The target is a Rieske (2Fe-2S) domain protein from Jonesia: MSLVLDTPLLSETATVCRVSDLEPGWGVAALLDWGSVALFRTVTGEVFAVDHRCACCGASVVARGIVGDRLVAGVRVPTVACPLHKHVFRLDTGECLTGAPAALPTVTVSVDGDDITIHRPSSV

The starting design is a 93-residue minibinder: QPVRIYRDEQGVRFESEEFTVYIDLRPPIHAPPGGPPYGAFIELKDGERFTDDLYSEEEAYRLADRVEAIVESDDPYEALLALMAEREMELLQ

This is the structural model for those sequences.
Amino acid sequence: MSLVLDTPLLSETATVCRVSDLEPGWGVAALLDWGSVALFRTVTGEVFAVDHRCACCGASVVARGIVGDRLVAGVRVPTVACPLHKHVFRLDTGECLTGAPAALPTVTVSVDGDDITIHRPSSV
Amino acid sequence: QPVRIYRDEQGVRFESEEFTVYIDLRPPIHAPPGGPPYGAFIELKDGERFTDDLYSEEEAYRLADRVEAIVESDDPYEALLALMAEREMELLQ
């Protein structure tokens, strides 16, 4: 069977940590073979994954950002502020709320039991 | 121009009109086998960027001390360029 293993491949998925490893309101960085991801857990237990590289400056700092929330059309949405240039991004959509033209790419994350798995985006 | 320095348990950041240096002091929760646990980021006013891989907390603090000395020197921008060139040579080896 000639389909057994091409060269080392980019991981389609990676189980990176457990929900219990995340402290609500604090980000952690996860480095993958295809890129870097910032992970956040909200006080309500939701898990979000976004690009660790800030959309405005390119620095890999988003996991070190200031977590907060904002009312958007009457709905409280979780956010992260880049620690270097202070732009604020929605964690659910990546939209910048502070006027920058670029959105912070979101990354698909799933939770099975307590395991957090990151899914490689099709764009990479 | 003055350089602003911000320190906390997550990192050290040096900022001026001419550059930004950030040294990450907190390891990632997950990394590929053999990957570096820490890193540094340098951005110059012309948009030039450099990422350095650091393999221990000691290396991260040593780099932070070097950058602090650089920002107190006679020509911080040129000294930072020299540091970037030195580190790039080490990464190629």

The site on the target includes strand residues Thr15 to Cys17 and Val28 to Leu32, helical Asp21, and loop residues Trp26, Asp33, Cys56 to Val61, Arg64 and Pro83 to His85. All structures and binding effects here are computed, not measured. A script picks the mutations, each made in the binder and judged against the incumbent, the best design so far.

Binder Glu9 sits in a loop with no steady target contact. Is the E9F mutant likely to gain or lose affinity?

Result: Likely neither; affinity probably holds. The new ring packs on target Trp26, but a contact made from a loop may be too loose to add much. The starting design remains the incumbent.

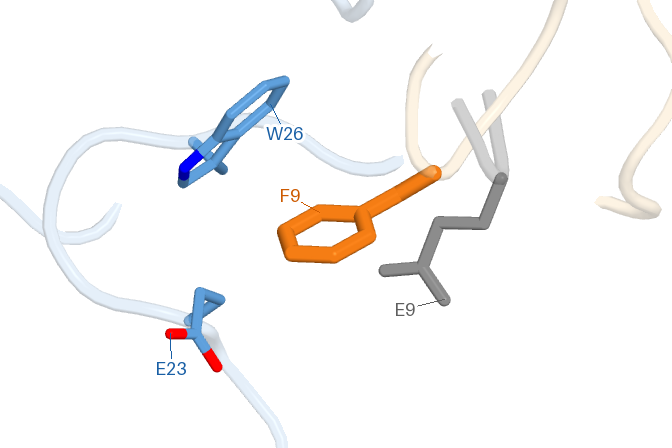
E9F near target Glu23 and Trp26, with the old side chain in gray, the new one in orange and target residues in blue. Throughout, dashed lines are the polar contacts of just the one model drawn; the discussion ignores those that don't recur across predictions.

Thr51, in the binder's fifth strand, also lacks a steady contact. Is T51Q predicted to sacrifice binding strength?

Result: No, predicted strength improves, and this mutant becomes the incumbent. The longer glutamine only grazes target Ala59 and Ser60. Elsewhere, binder Glu15 gains a salt bridge with target Lys86, and binder Tyr22 replaces Arg26 in packing on target Arg64, so the benefit may be indirect.

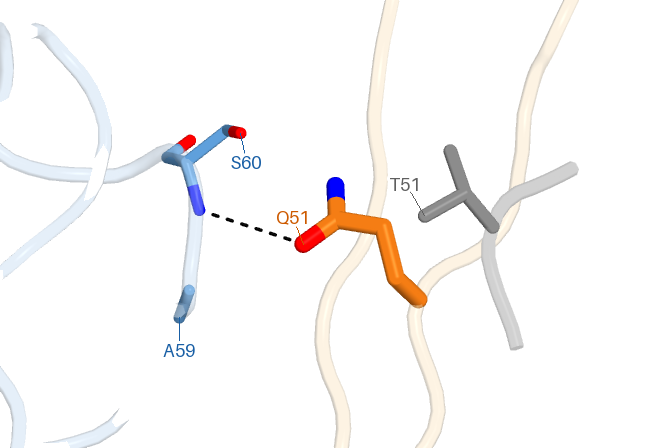
T51Q with target Ala59 and Ser60.

Binder loop residue Ile29 packs on target Cys17, Val28 and Ala30, and hydrogen-bonds backbone to backbone with target Ala29. Is I29L expected to disrupt association?

Result: Yes, predicted association is severely disrupted, and the mutation is dropped. The mutant cannot be placed reliably on the target. Leucine is just as hydrophobic, so shape is the likely issue: isoleucine branches next to the backbone, which favors the extended conformation used in strand pairing.

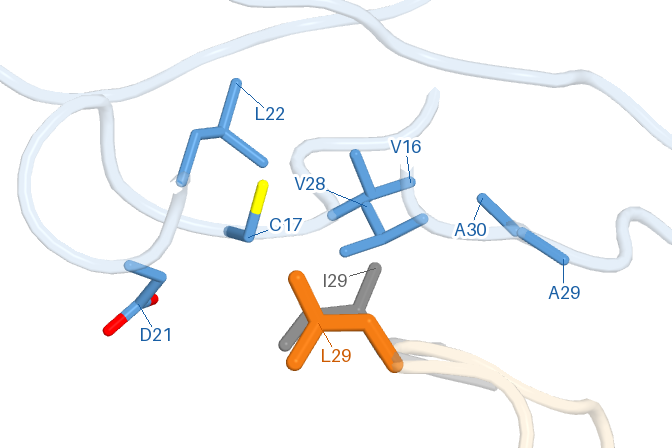
I29L among target residues including Cys17, Val28, Ala29 and Ala30.

Tyr22, in the binder's third strand, lies against target Arg64. Is Y22E likely to gain or lose affinity?

Result: Likely to lose affinity, so tyrosine stays. The glutamate forms a salt bridge with target Arg64 and packs against it and Val61. That charge pairing apparently cannot replace a broad aromatic ring, perhaps because a carboxylate is costly to pull out of water.

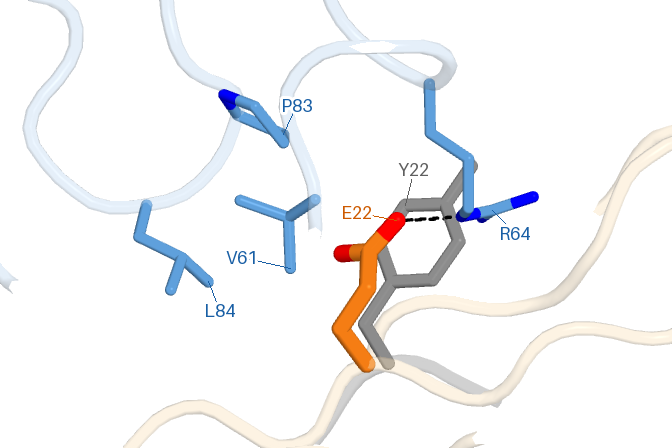
Y22E with target Val61, Arg64, Pro83 and Leu84.

Arg13, in the binder's second strand, puts its positive charge close to that of target Lys86. Does R13I sacrifice modelled binding strength?

Result: No, modelled strength improves, and R13I joins T51Q in the incumbent. Isoleucine packs on target Leu84, plausibly trading repulsion for hydrophobic contact. Binder Tyr22 gains a hydrogen bond to target Arg64 and binder Phe41 meets target Cys57, although the salt bridge from binder Glu15 disappears.

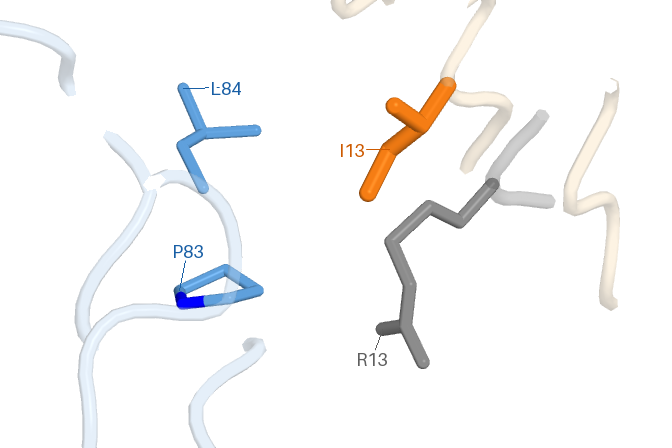
R13I with target Pro83 and Leu84.

Binder loop residue His30 rests on target Val16 and Ala30 and hydrogen-bonds with the backbone of target Leu31. Is H30F predicted to disrupt association?

Result: No, predicted association is essentially unaffected, and histidine stays. Phenylalanine keeps the packing and backbone pairing and also reaches target Ala14 and Leu32. Those gains may be offset by losing histidine's side-chain hydrogen bond and binder Pro32's contact with target Leu32.

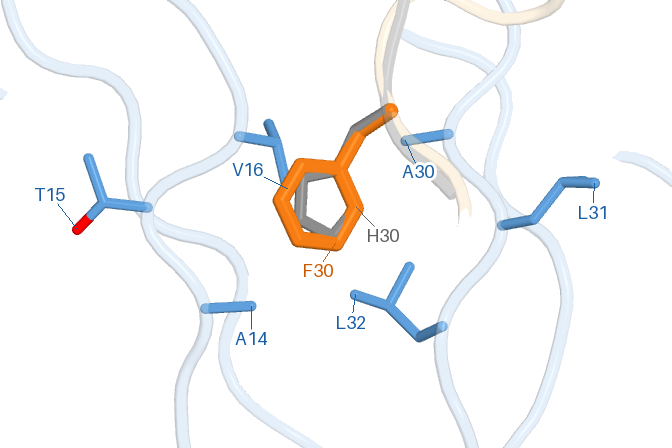
H30F with target Ala14, Val16, Ala30, Leu31 and Leu32.

Glu43, in the binder's fourth strand, hydrogen-bonds to target His85. Is E43K likely to gain or lose affinity?

Result: Likely to lose a great deal, and the mutation is discarded. Lysine merely brushes target Cys57 and His85, while binder Phe41 loses its contact with that cysteine. Lysine cannot accept a hydrogen bond as glutamate can, and its positive charge is probably unwelcome here too.

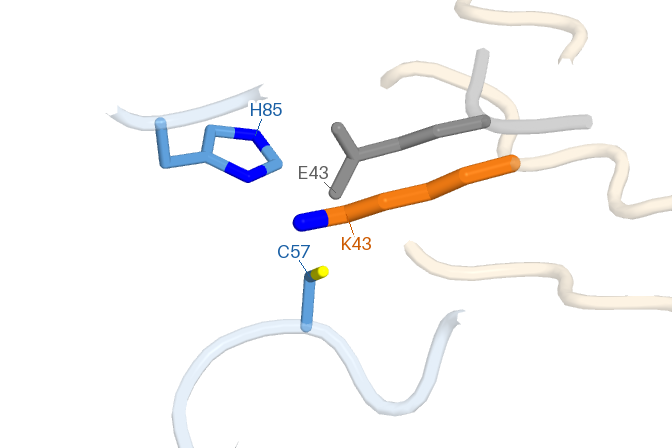
E43K with target Cys57 and His85.

Arg49, in the binder's fifth strand, packs on target Cys57. Is R49F expected to sacrifice binding strength?

Result: Yes, predicted strength falls, so arginine stays. Phenylalanine finds no steady contact, and binder Asp8 replaces Asp24 in the salt bridge to target Arg64. A rigid ring probably cannot follow the path of arginine's long, flexible chain.

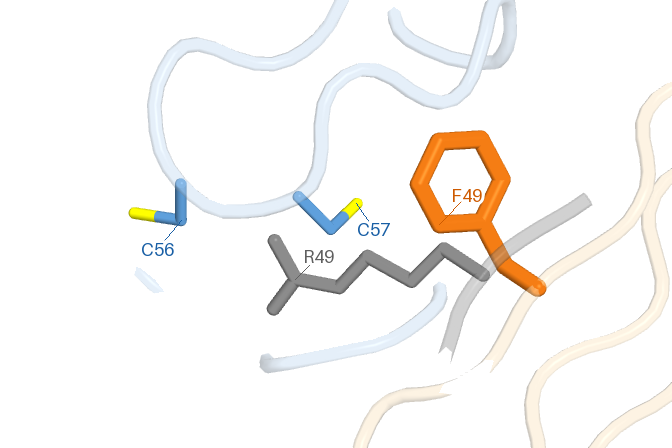
R49F with target Cys56 and Cys57.

Tyrosine offers a ring with a hydroxyl at the same position. Does R49Y, replacing the arginine that lies on target Cys57, disrupt modelled association?

Result: Yes, modelled association is disrupted, and the incumbent stands. Tyrosine also fails to settle on the target, and binder Phe41 slips off target Cys57. A polar tip evidently does not make up for arginine's reach, flexibility or charge.

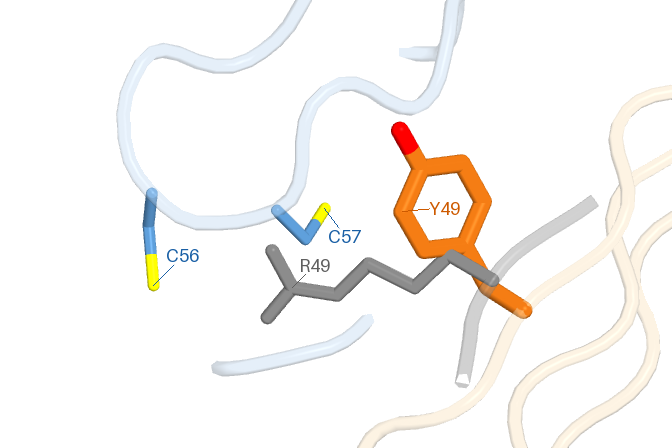
R49Y with target Cys56 and Cys57.

Asp24, in the binder's third strand, forms a salt bridge with target Arg64. Is D24E likely to gain or lose affinity?

Result: Likely to lose it heavily, so aspartate is retained. Glutamate hydrogen-bonds to target His52 instead of pairing with the arginine, and binder Phe41 leaves target Cys57. The charge is unchanged, which suggests that one extra methylene puts it in the wrong place.

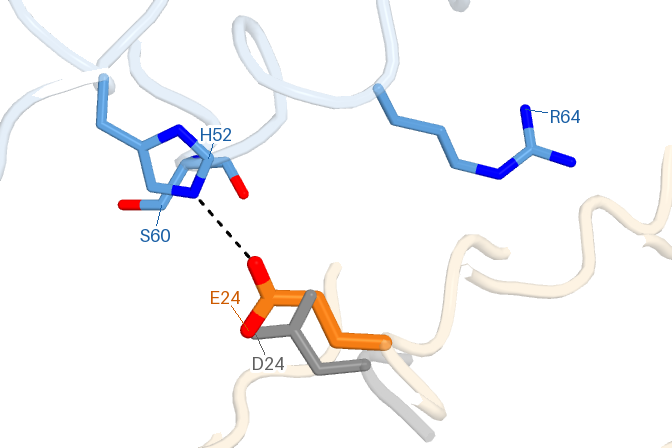
D24E with target His52, Ser60 and Arg64.

Back to binder Glu43 and its hydrogen bond with target His85. Is E43V predicted to sacrifice binding strength?

Result: Yes, predicted strength drops, and the mutation is set aside. Valine suits a strand, but it is short and nonpolar and makes no steady contact. Binder Phe41 and Arg49 both stop packing on target Cys57, and binder Tyr22 loses its hydrogen bond to target Arg64. The glutamate may help seat this whole face.

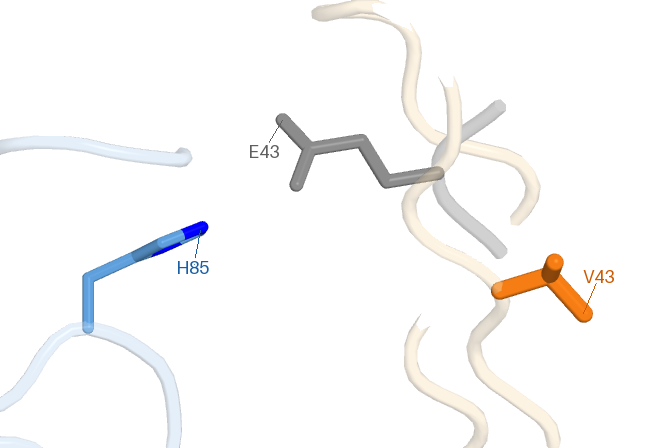
E43V with target His85.

Serine is a small, polar alternative to that same glutamate facing target His85. Is E43S expected to disrupt association?

Result: Yes, association is expected to weaken, and glutamate stays. Serine has no lasting contact, and binder Phe41 again loses target Cys57. All three replacements give up the hydrogen bond to the histidine, suggesting that this position needs an acceptor long enough to reach it.

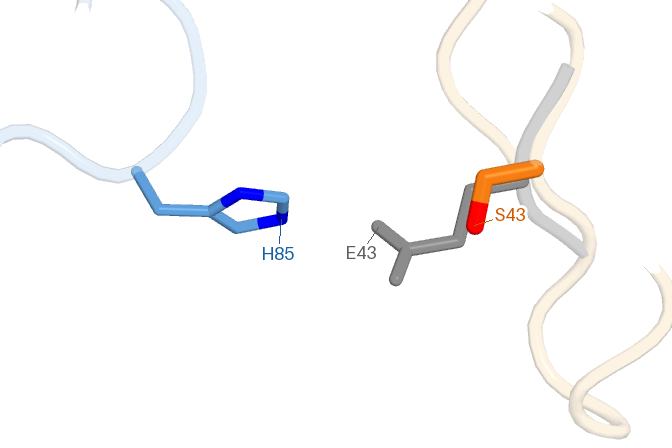
E43S with target His85.

Binder loop residue Pro32 packs on target Leu31 and Leu32. Is P32A likely to gain or lose affinity?

Result: Likely neither, and proline stays. Alanine has the backbone NH that proline lacks, and it pairs with the backbone of target Leu31 while touching Leu32 and Asp33. However, binder Pro28 and Ile29 lose some packing, and binder Gln10 loses a hydrogen bond to target Arg64, so the changes may cancel.

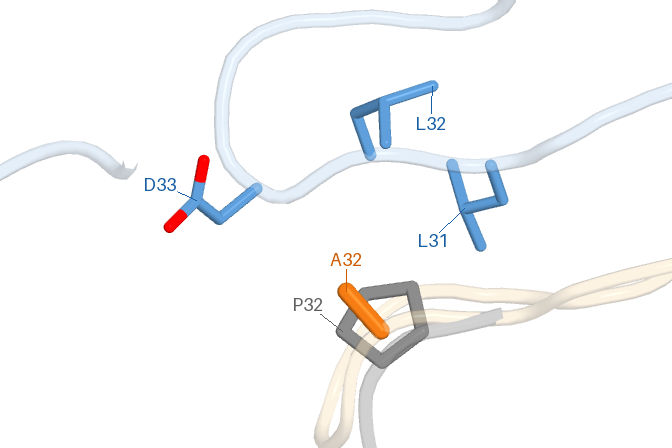
P32A with target Leu31, Leu32 and Asp33.

Earlier in that loop, binder Pro28 packs on target Ala29 and Leu31. Does P28A sacrifice predicted binding strength?

Result: No, predicted strength improves, and the incumbent now carries T51Q, R13I and P28A. Alanine touches the same residues, while neighboring binder Ile29 trades contact with target Ala30 for Asp21. Removing proline's constraint may let the loop settle better, though the contacts alone do not explain the gain.

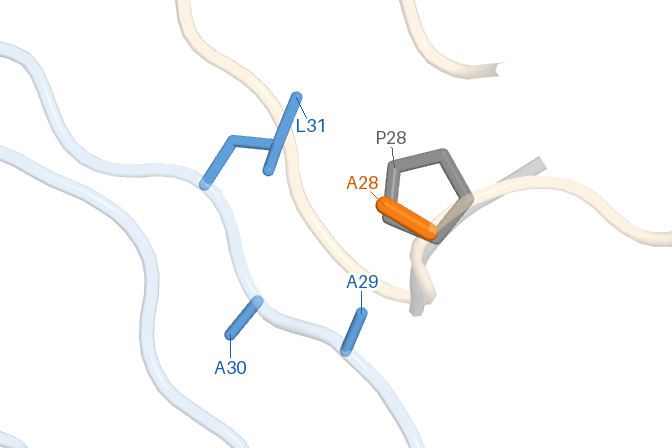
P28A with target Ala29, Ala30 and Leu31.

Gly11, in the binder's second strand, has no steady target contact. Is G11F predicted to disrupt association?

Result: No, predicted association is about the same, and the incumbent stands. The ring packs on target Arg64, but binder Gln10 loses its hydrogen bond to that residue. One interaction seems simply to replace another.

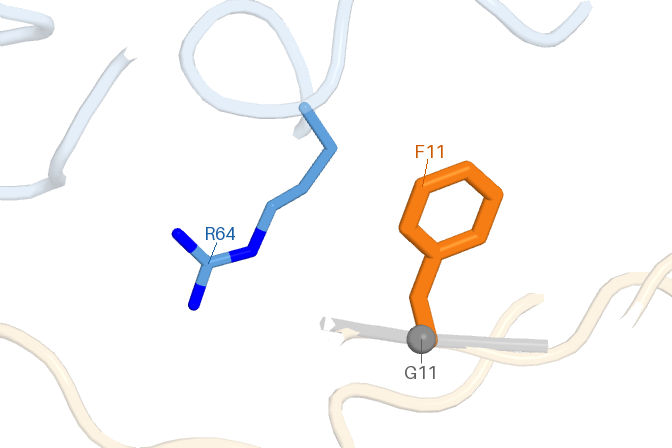
G11F with target Arg64.

In the incumbent, binder Tyr22 packs on target Val61, Arg64 and Leu84 and hydrogen-bonds to the arginine. Is Y22F likely to gain or lose affinity?

Result: Likely neither; affinity probably holds, and tyrosine is kept. Phenylalanine still packs on target Val61 and Arg64, without the hydrogen bond or the Leu84 contact. Taken with Y22E, this suggests that the ring matters more than the hydroxyl.

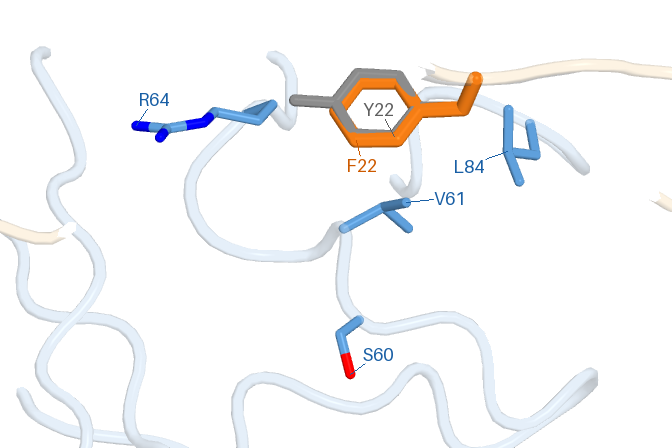
Y22F with target Ser60, Val61, Arg64 and Leu84.

Binder loop residue Pro37 only skims target Leu31. Is P37G expected to sacrifice binding strength?

Result: No, predicted strength is preserved, though without a gain proline stays. Glycine makes similarly faint contact. Binder Gln10, Asp24 and Arg26 lose their polar links to target Arg64, while binder Asp8 gains a salt bridge there, which may compensate.

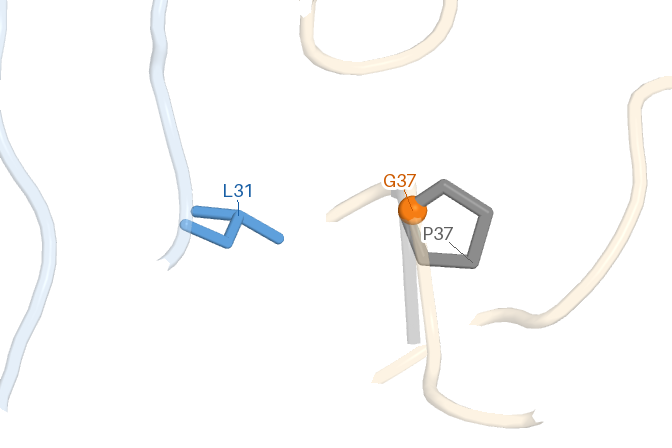
P37G with target Leu31.

Binder Ala28 sits against target Ala29 and Leu31. Does A28I disrupt modelled association?

Result: Yes, modelled association is disrupted, so alanine stays. Isoleucine touches the same residues, but binder His30 loses its side-chain hydrogen bond to the backbone of target Leu31, and binder Pro32 lifts off target Leu32. The extra bulk probably pushes the loop out of position.

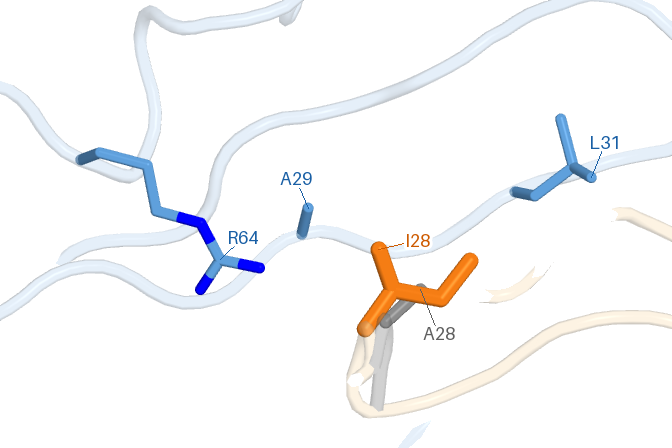
A28I with target Ala29, Leu31 and Arg64.

The best design overall combines R13I, P28A and T51Q. It is predicted to bind far better than the starting design, and its interface is modelled with confidence.

Its sequence is: QPVRIYRDEQGVIFESEEFTVYIDLRPAIHAPPGGPPYGAFIELKDGERFQDDLYSEEEAYRLADRVEAIVESDDPYEALLALMAEREMELLQ

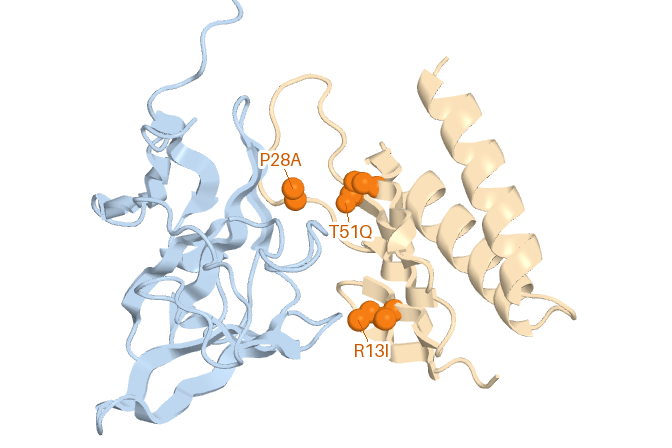
The final complex, with the target in pale blue, the binder in pale orange and side chains that differ from the start as orange spheres.

So what does this target want? Along its Val28 to Leu32 strand, the predictions favor a binder loop that pairs backbone to backbone through positions 29 and 30. Position 28 does best with small alanine, and 29 needs isoleucine's shape, with even leucine strongly disfavored. Position 30 accepts histidine or phenylalanine, and 32 accepts proline or alanine.

Around target Val61, Arg64 and Leu84, the predictions favor an aromatic ring at binder position 22, short acidic aspartate at 24 and hydrophobic isoleucine at 13. Near the target's Cys57 loop and His85, they favor glutamate at binder position 43, arginine at 49 and glutamine at 51, though the glutamine's role is unclear.

The changes to avoid, by these predictions, are positive charge at binder positions 13 and 43, short side chains at 43, rings at 49, glutamate at 22 or 24, and bulk at 28. Adding phenylalanine at 9 or 11 creates a contact but brings no predicted gain.